A helical surface that mixes greasy side chains with polar and charged ones poses a chemical problem: a binder has to cover the former without stranding the latter away from water or a partner. Here the surface belonged to general stress protein CsbD from Chitinophaga, and the binder was a nanobody.

Target sequence: MNIRGYQWSVLKKLLKQRFSELSDEDLVFERGKERELYSRLERKTGKSQEDVARIIKGMQQAYLQQSTLL

Starting nanobody: QVQLVESGGGLVQAGGSLRLSCAASGRTGSIFQMAWFRRAPGKEREFVAAILIFDGRTYYTDSVKGRFTISRDHAKNTVSLQMNSLRPEDTAVYYCAAIGFDLEIDKLAISWGQGTRVTVSA

Modelled complex:
Amino acid sequence: MNIRGYQWSVLKKLLKQRFSELSDEDLVFERGKERELYSRLERKTGKSQEDVARIIKGMQQAYLQQSTLL
Amino acid sequence: QVQLVESGGGLVQAGGSLRLSCAASGRTGSIFQMAWFRRAPGKEREFVAAILIFDGRTYYTDSVKGRFTISRDHAKNTVSLQMNSLRPEDTAVYYCAAIGFDLEIDKLAISWGQGTRVTVSA
């Protein structure tokens, strides 16, 4: 997952909206600890790590796509 | 899942001012930007102004730069368009749009308001 810092602030907000059970503590992201993040989200949401990664990629793609509509 | 309601349209003389408002409700936390479009009689809908929700950057079509200002009220989920130095060619129905992530389909989506009419008399 290749996420720039400002994208993570947007993705955190989207993830909290998508999964109301997540808190800011659940969404701490550190470079090199992506597997720990995915494992934590799998435990909290009940979705597989593959499903979580697909949802996050969709959020990132939508955020990038919206900038091309201007 | 996002509802938009425009208000503030009306009849105004050239050189006058109007302030449009767009109230967003529903799942507003996934909105990336809000924008104003307009449709003049017999013409296609055109972009007017946009504001990016997460960093506040604004964009304007050339014909309104310096005259129109888009702004956002975080507390009220409201976006406004201050229209100054109005001209007859600004006559149109103005539509609010919200561009964001649709949490039901996990994709980009655009929501539109019903429109508010602005008429600028010579």
């Amino acid at each position: 997952m290749n996420i720039r810092g400002y994208q993570w602030s947007v993705l955190k907000k989207l993830l909290k909206q998508r999964f109301s059970e997540l808190s800011d503590e659940d969404l701490v992201f550190e470079r090199g600890k992506e597997r720990e993040l995915y494992s934590r989200l799998e435990r909290k949401t009940g979705k597989s790590q593959e499903d979580v990664a697909r949802i996050i990629k969709g959020m990132q793609q939508a955020y990038l796509q919206q900038s091309t509509l201007l | 899942q996002v509802q938009l309601v425009e208000s503030g349209g009306g009849l105004v003389q050239a050189g006058g001012s109007l302030r449009l408002s767009c109230a967003a409700s529903g799942r507003t936390g996934s909105i990336f930007q809000m924008a104003w479009f307009r449709r003049a009689p017999g013409k296609e809908r055109e972009f007017v102004a946009a504001i990016l929700i997460f960093d506040g950057r604004t964009y304007y079509t050339d014909s309104v730069k310096g005259r129109f200002t888009i702004s956002r009220d975080h507390a009220k989920n409201t976006v406004s368009l201050q229209m100054n130095s109005l001209r007859p060619e600004d006559t149109a129905v103005y539509y609010c749009a919200a561009i964001g992530f649709d949490l039901e389909i996990d994709k980009l989506a655009i929501s539109w308001g019903q429109g508010t009419r602005v008429t600028v008399s010579a």

All structures and binding outcomes here were computed, and none was checked by experiment.

At the start, nanobody Phe32, Phe101 and Leu108 lay around target Ala62, while Leu103 and Asp106 met target Arg18. Below, target residues are always marked as such, and all others are the nanobody's, numbered sequentially along the chain. Each trial was compared with the baseline, the best design up to that point.

## Trial 1: Tyr59 and Leu103

Leucine in place of Tyr59, with aspartate in place of Leu103, was a predicted setback. Tyr59 had rested on target Leu70, and Leu103 on target Gln17 and Arg18. The variant could not be placed reliably, so its contacts offered no explanation.

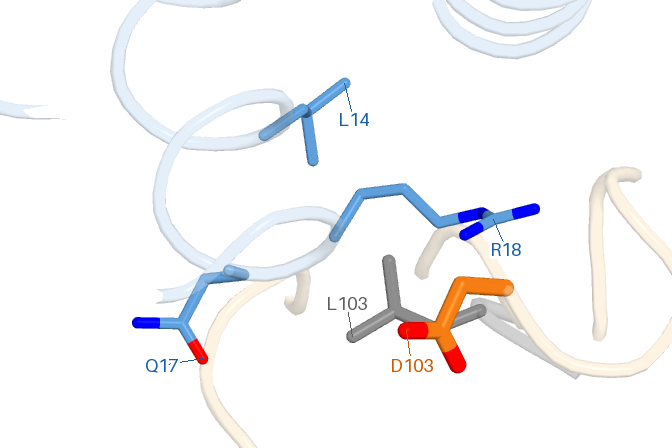
Aspartate (orange) in place of Leu103 (gray), overlaid on the earlier pose, with target Leu14, Gln17 and Arg18 (blue). Here and below, any dashes link polar atoms that lie close in one sampled model; a bond that most other predictions lack is treated as absent in the text.

## Trial 2: Gln33 and Leu52

Threonine in place of Gln33, with arginine in place of Leu52, was computed to be favorable, and both entered the baseline. Thr33 kept a hydrogen bond to target Gln66 and contact with target Leu70, but lost glutamine's bond to the target backbone. Arg52 only grazed target Tyr63. Ala50 now reached target Leu70, perhaps given room by the shorter threonine, though neither replacement was tested alone.

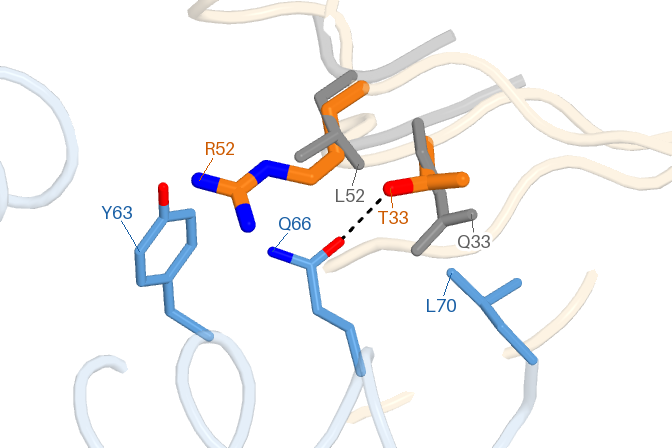
Threonine in place of Gln33 and arginine in place of Leu52, with target Tyr63, Gln66 and Leu70.

## Trial 3: Tyr59

The variant with phenylalanine in place of Tyr59 brought no predicted gain or loss, so tyrosine stayed. Both rings lay against target Leu70, suggesting that the hydroxyl mattered little.

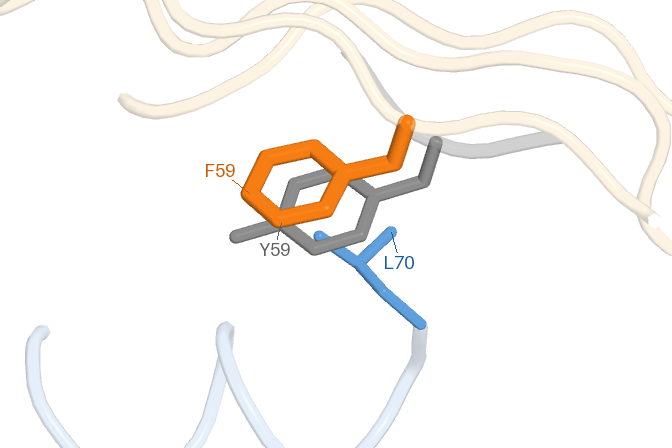
Phenylalanine in place of Tyr59, with target Leu70.

## Trial 4: Phe101 and Leu103

Glutamine in place of Phe101, with arginine in place of Leu103, was predicted to reduce affinity sharply. No dependable bound arrangement emerged. Phe101 had covered target Leu14, Gly58, Met59 and Ala62, a nonpolar patch probably ill suited to an amide, while the new arginine may have repelled target Arg18.

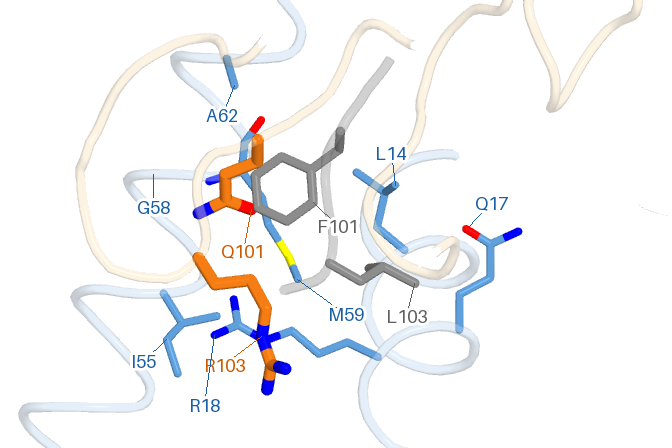
Glutamine in place of Phe101 and arginine in place of Leu103, with target Leu14, Gln17, Arg18, Ile55, Gly58, Met59 and Ala62.

## Trial 5: Leu108 and Ile110

Histidines in place of Leu108 and Ile110 amounted to a modelled setback. Leu108 had touched target Ala62, Gln66 and Leu69, but His108 kept only the first. Position 110 nearly lost target Leu69, and Phe101 left target Leu14. The polar rings seemed poor substitutes for aliphatic packing.

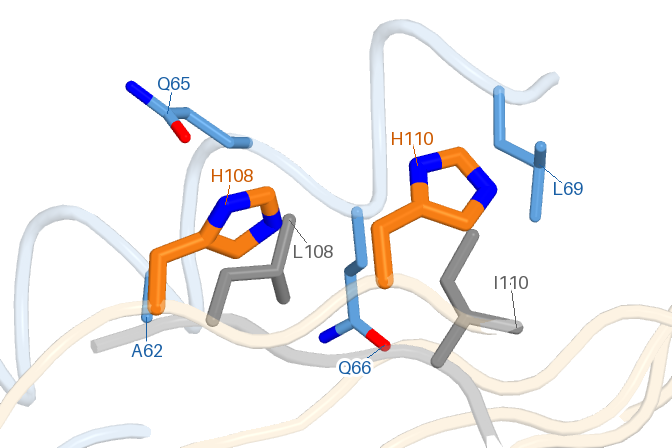
Histidines in place of Leu108 and Ile110, with target Ala62, Gln65, Gln66 and Leu69.

## Trial 6: Ala50

Arginine in place of Ala50 had no clear effect on predicted binding and was not kept. Arginine maintained contact with target Leu70, which gained Phe37 and Ile99 as partners but lost Tyr59. The Ser30 backbone also bonded to target Gln17. Gains and losses may have cancelled.

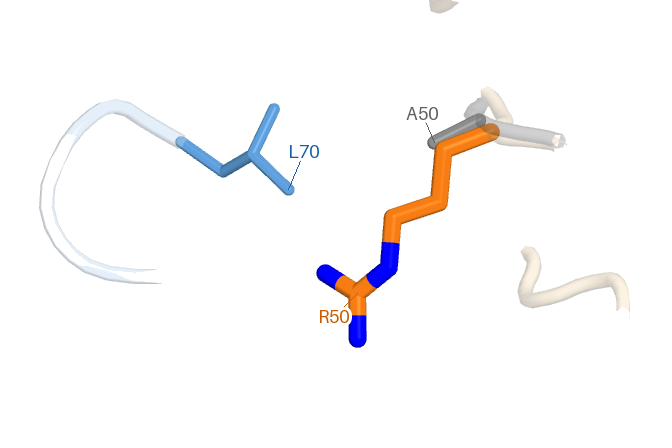
Arginine in place of Ala50, with target Leu70.

## Trial 7: Gly29

The variant with glutamate in place of Gly29 was expected to bind about as well as the baseline, which stood. Glycine had skimmed target Lys13 and Gln17. Glutamate settled against the latter, showing that an added contact need not bring a benefit.

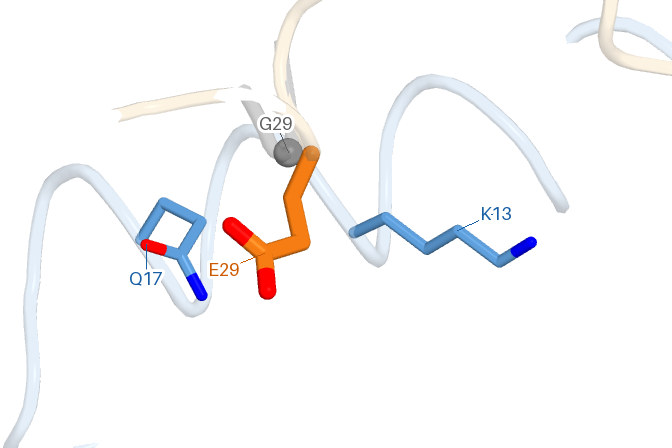
Glutamate in place of Gly29, with target Lys13 and Gln17.

## Trial 8: Asp106

Tryptophan in place of Asp106 was affinity-reducing in the prediction. A salt bridge to target Arg18 gave way to packing against target Arg18 and Ile55, and Ile99 lost target Gln66. The large ring apparently could not make up for the missing charge pair.

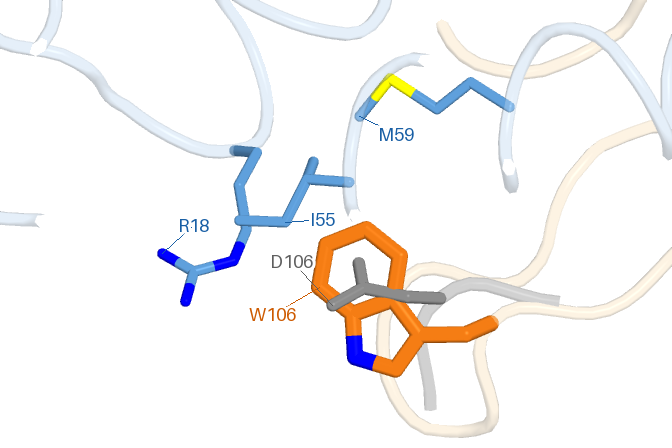
Tryptophan in place of Asp106, with target Arg18, Ile55 and Met59.

## Trial 9: Leu103

Isoleucine in place of Leu103 was computed as a neutral change, and leucine remained. Contact with target Gln17 disappeared, but the packing and backbone hydrogen bond with target Arg18 survived. Either aliphatic shape seemed adequate.

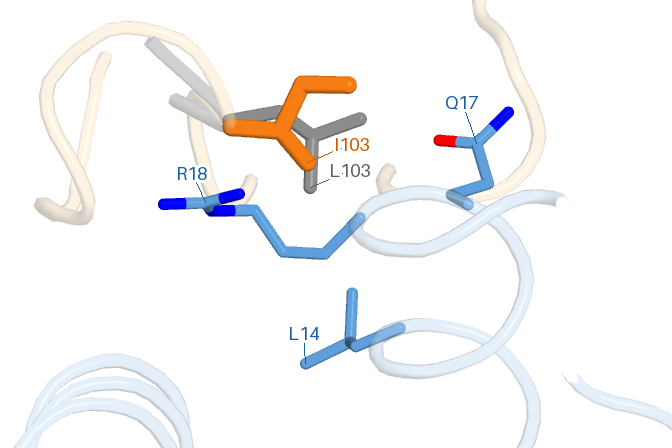
Isoleucine in place of Leu103, with target Leu14, Gln17 and Arg18.

## Trial 10: Thr33 and Leu108

Asparagine in place of Thr33, with aspartate in place of Leu108, was predicted to be strongly unfavorable. The complex could not be modelled with confidence. Burying a charge where leucine had met target Ala62 and Leu69 was plausibly costly, but disturbing the bond from Thr33 to target Gln66 could also have contributed.

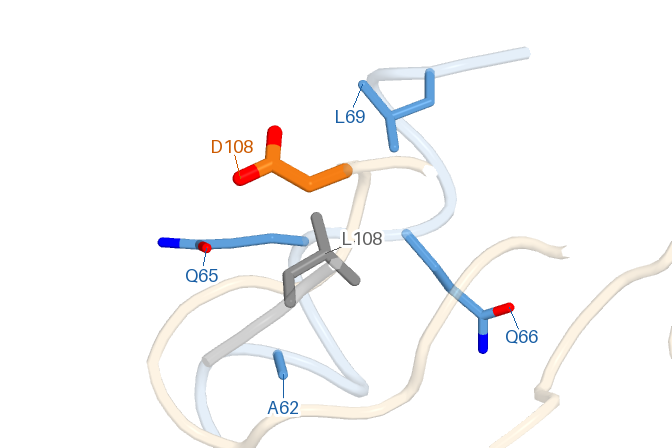
Aspartate in place of Leu108, overlaid on the earlier pose, with target Ala62, Gln65, Gln66 and Leu69.

## Trial 11: Leu103

The variant with lysine in place of Leu103 was dropped for weaker predicted binding. Lysine still lay against target Arg18, but lost the backbone hydrogen bond and the contact with target Gln17. Phe32 also left target Val10, and Ile99 left target Gln66. Repulsion between neighboring positive charges was a plausible cause.

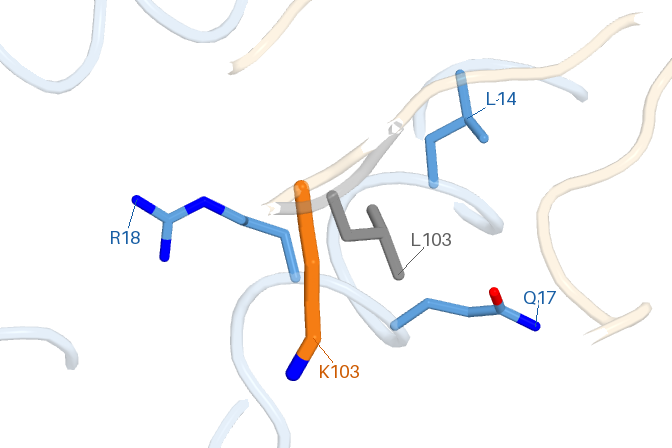
Lysine in place of Leu103, with target Leu14, Gln17 and Arg18.

## Trial 12: Gly29

Aspartate in place of Gly29 was modelled as affinity-neutral, so glycine stayed. Like glutamate, it firmed up a faint contact with target Gln17 without forming a salt bridge to target Lys13.

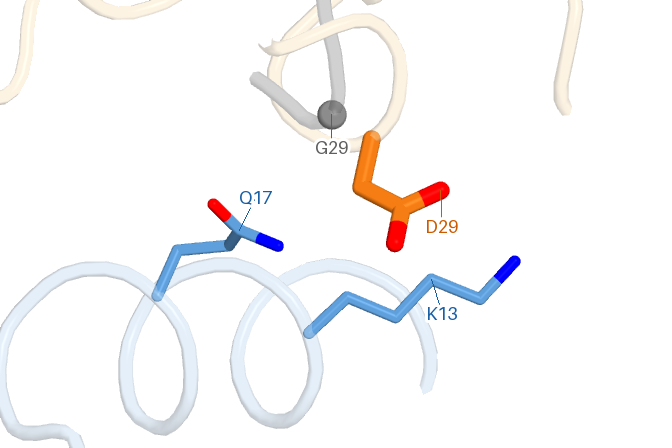
Aspartate in place of Gly29, with target Lys13 and Gln17.

## Trial 13: Phe32 and Ile53

Leucine in place of Phe32, with glutamate in place of Ile53, was a predicted improvement, and both were carried forward. The smaller Leu32 kept target Ala62, Tyr63 and Gln66 but released target Val10 and Leu14. Position 53 had no stable partner before or after, and Phe37 gained target Leu70. These contacts did not clearly explain the gain or assign it to either replacement.

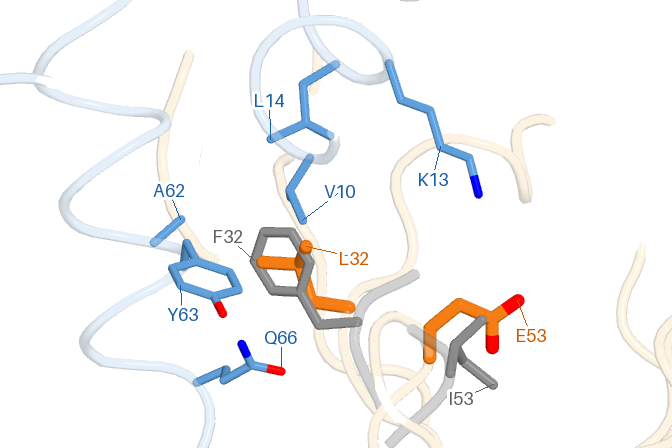
Leucine in place of Phe32 and glutamate in place of Ile53, with target Val10, Lys13, Leu14, Ala62, Tyr63 and Gln66.

## Trial 14: Gly29 and Phe101

Tyrosine in place of Gly29, with serine in place of Phe101, was computed to be highly unfavorable. No trustworthy pose was found. Serine was probably too small and polar to cover target Leu14, Gly58 and Met59 as the ring had, although tyrosine's bulk may also have interfered.

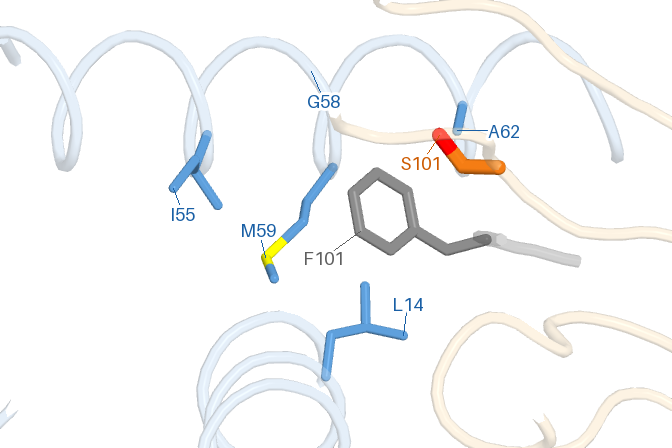
Serine in place of Phe101, with target Leu14, Ile55, Gly58, Met59 and Ala62.

## Trial 15: Phe54

The variant with glycine in place of Phe54 was predicted to bind better and became the baseline. The ring had leaned on target Val10, which glycine merely brushed. However, Arg52 now packed against target Tyr63 and hydrogen-bonded to it, and the Glu53 backbone bonded to it too. Removing the ring may have let this loop settle closer. In exchange, Leu32 lost target Ala62, Phe101 lost target Gly58, and Leu103 lost its backbone bond to target Arg18.

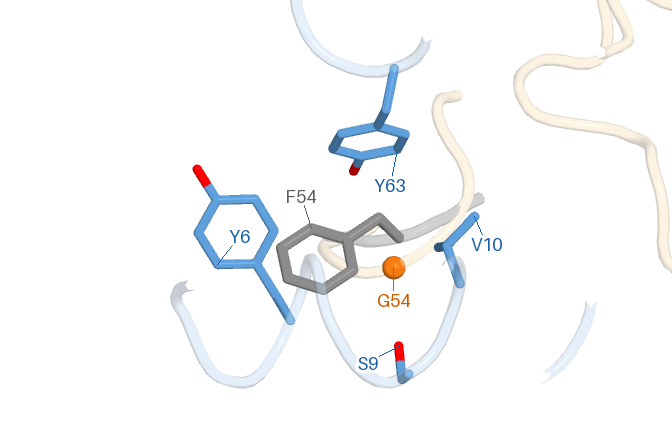
Glycine in place of Phe54, with the old binder overlaid on the new pose beside target Tyr6, Ser9, Val10 and Tyr63.

## Trial 16: Ile31

Arginine in place of Ile31 lowered the expected affinity. Neither side chain touched the target consistently, and although Arg27 gained target Gln17, the contacts left the decline unexplained.

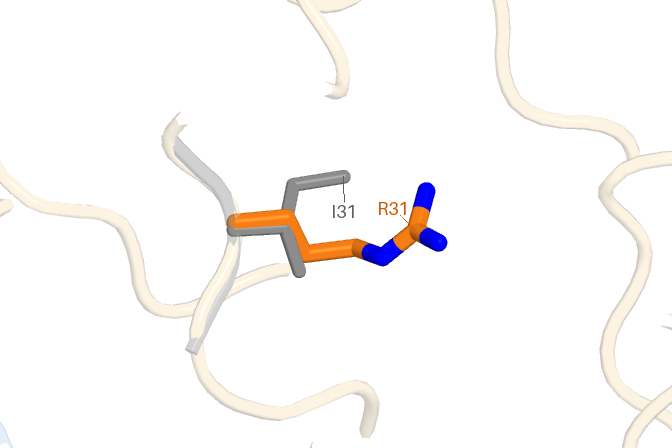
Arginine in place of Ile31, with no target residue near enough to draw.

## Trial 17: Gly29 and Ile99

Glutamine in place of Gly29, with leucine in place of Ile99, was a large predicted setback. Gln29 lay against target Gln17, as the tolerated acidic residues had. Leu99 kept target Gln66 but lost target Leu69 and Leu70, and Ile110 also lost target Leu69. That pointed toward the altered branching at position 99, without isolating it.

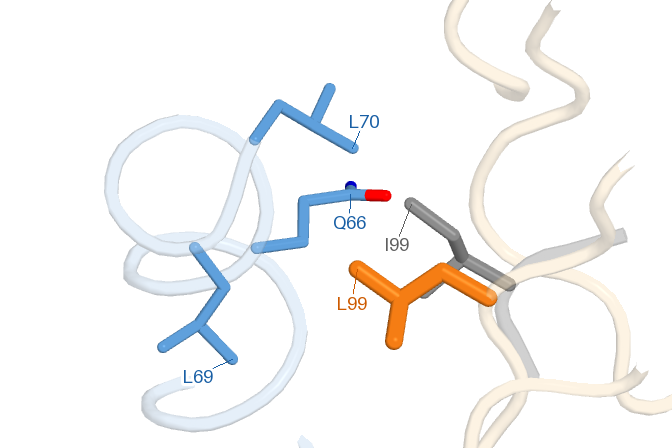
Leucine in place of Ile99, with target Gln66, Leu69 and Leu70.

## The resulting design

The best design came from trial 15 and carried Leu32, Thr33, Arg52, Glu53 and Gly54. It was predicted to bind far better than the start, with moderate confidence in its interface.

Final sequence: QVQLVESGGGLVQAGGSLRLSCAASGRTGSILTMAWFRRAPGKEREFVAAIREGDGRTYYTDSVKGRFTISRDHAKNTVSLQMNSLRPEDTAVYYCAAIGFDLEIDKLAISWGQGTRVTVSA

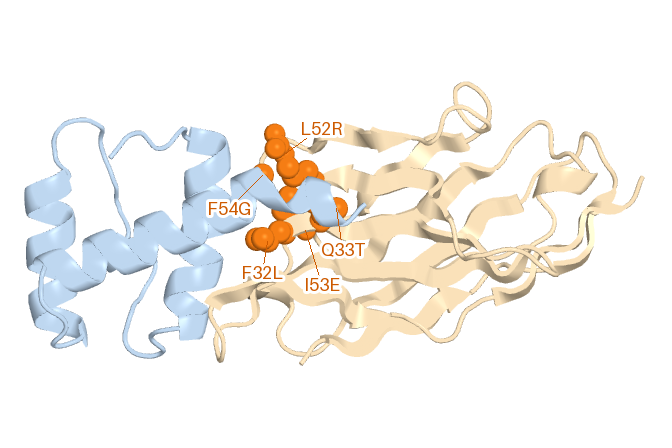
The final complex, with the target pale blue, the nanobody pale orange and side chains that differ from the start as orange spheres.

The predictions favored a nonpolar core: Phe101 over target Leu14, Met59 and Ala62, with Leu32 alongside and aliphatic Ile99, Leu108 and Ile110 around target Leu69. Phe37, Phe47, Ala50 and a ring at position 59 surrounded target Leu70.

Around that core, they favored a hydrogen bond from Thr33 to target Gln66, and glycine at 54, with Arg52 and the Glu53 backbone engaging target Tyr63. Beside target Arg18, they preferred leucine or isoleucine at 103, and aspartate over tryptophan at 106, although the salt bridge was not among the final contacts.

They argued against lysine at 103 and arginine at 31, and found no benefit in acidic residues at 29. Polar replacements at 101, 108 and 110, and leucine at 99, also looked best avoided, though that evidence came only from paired replacements.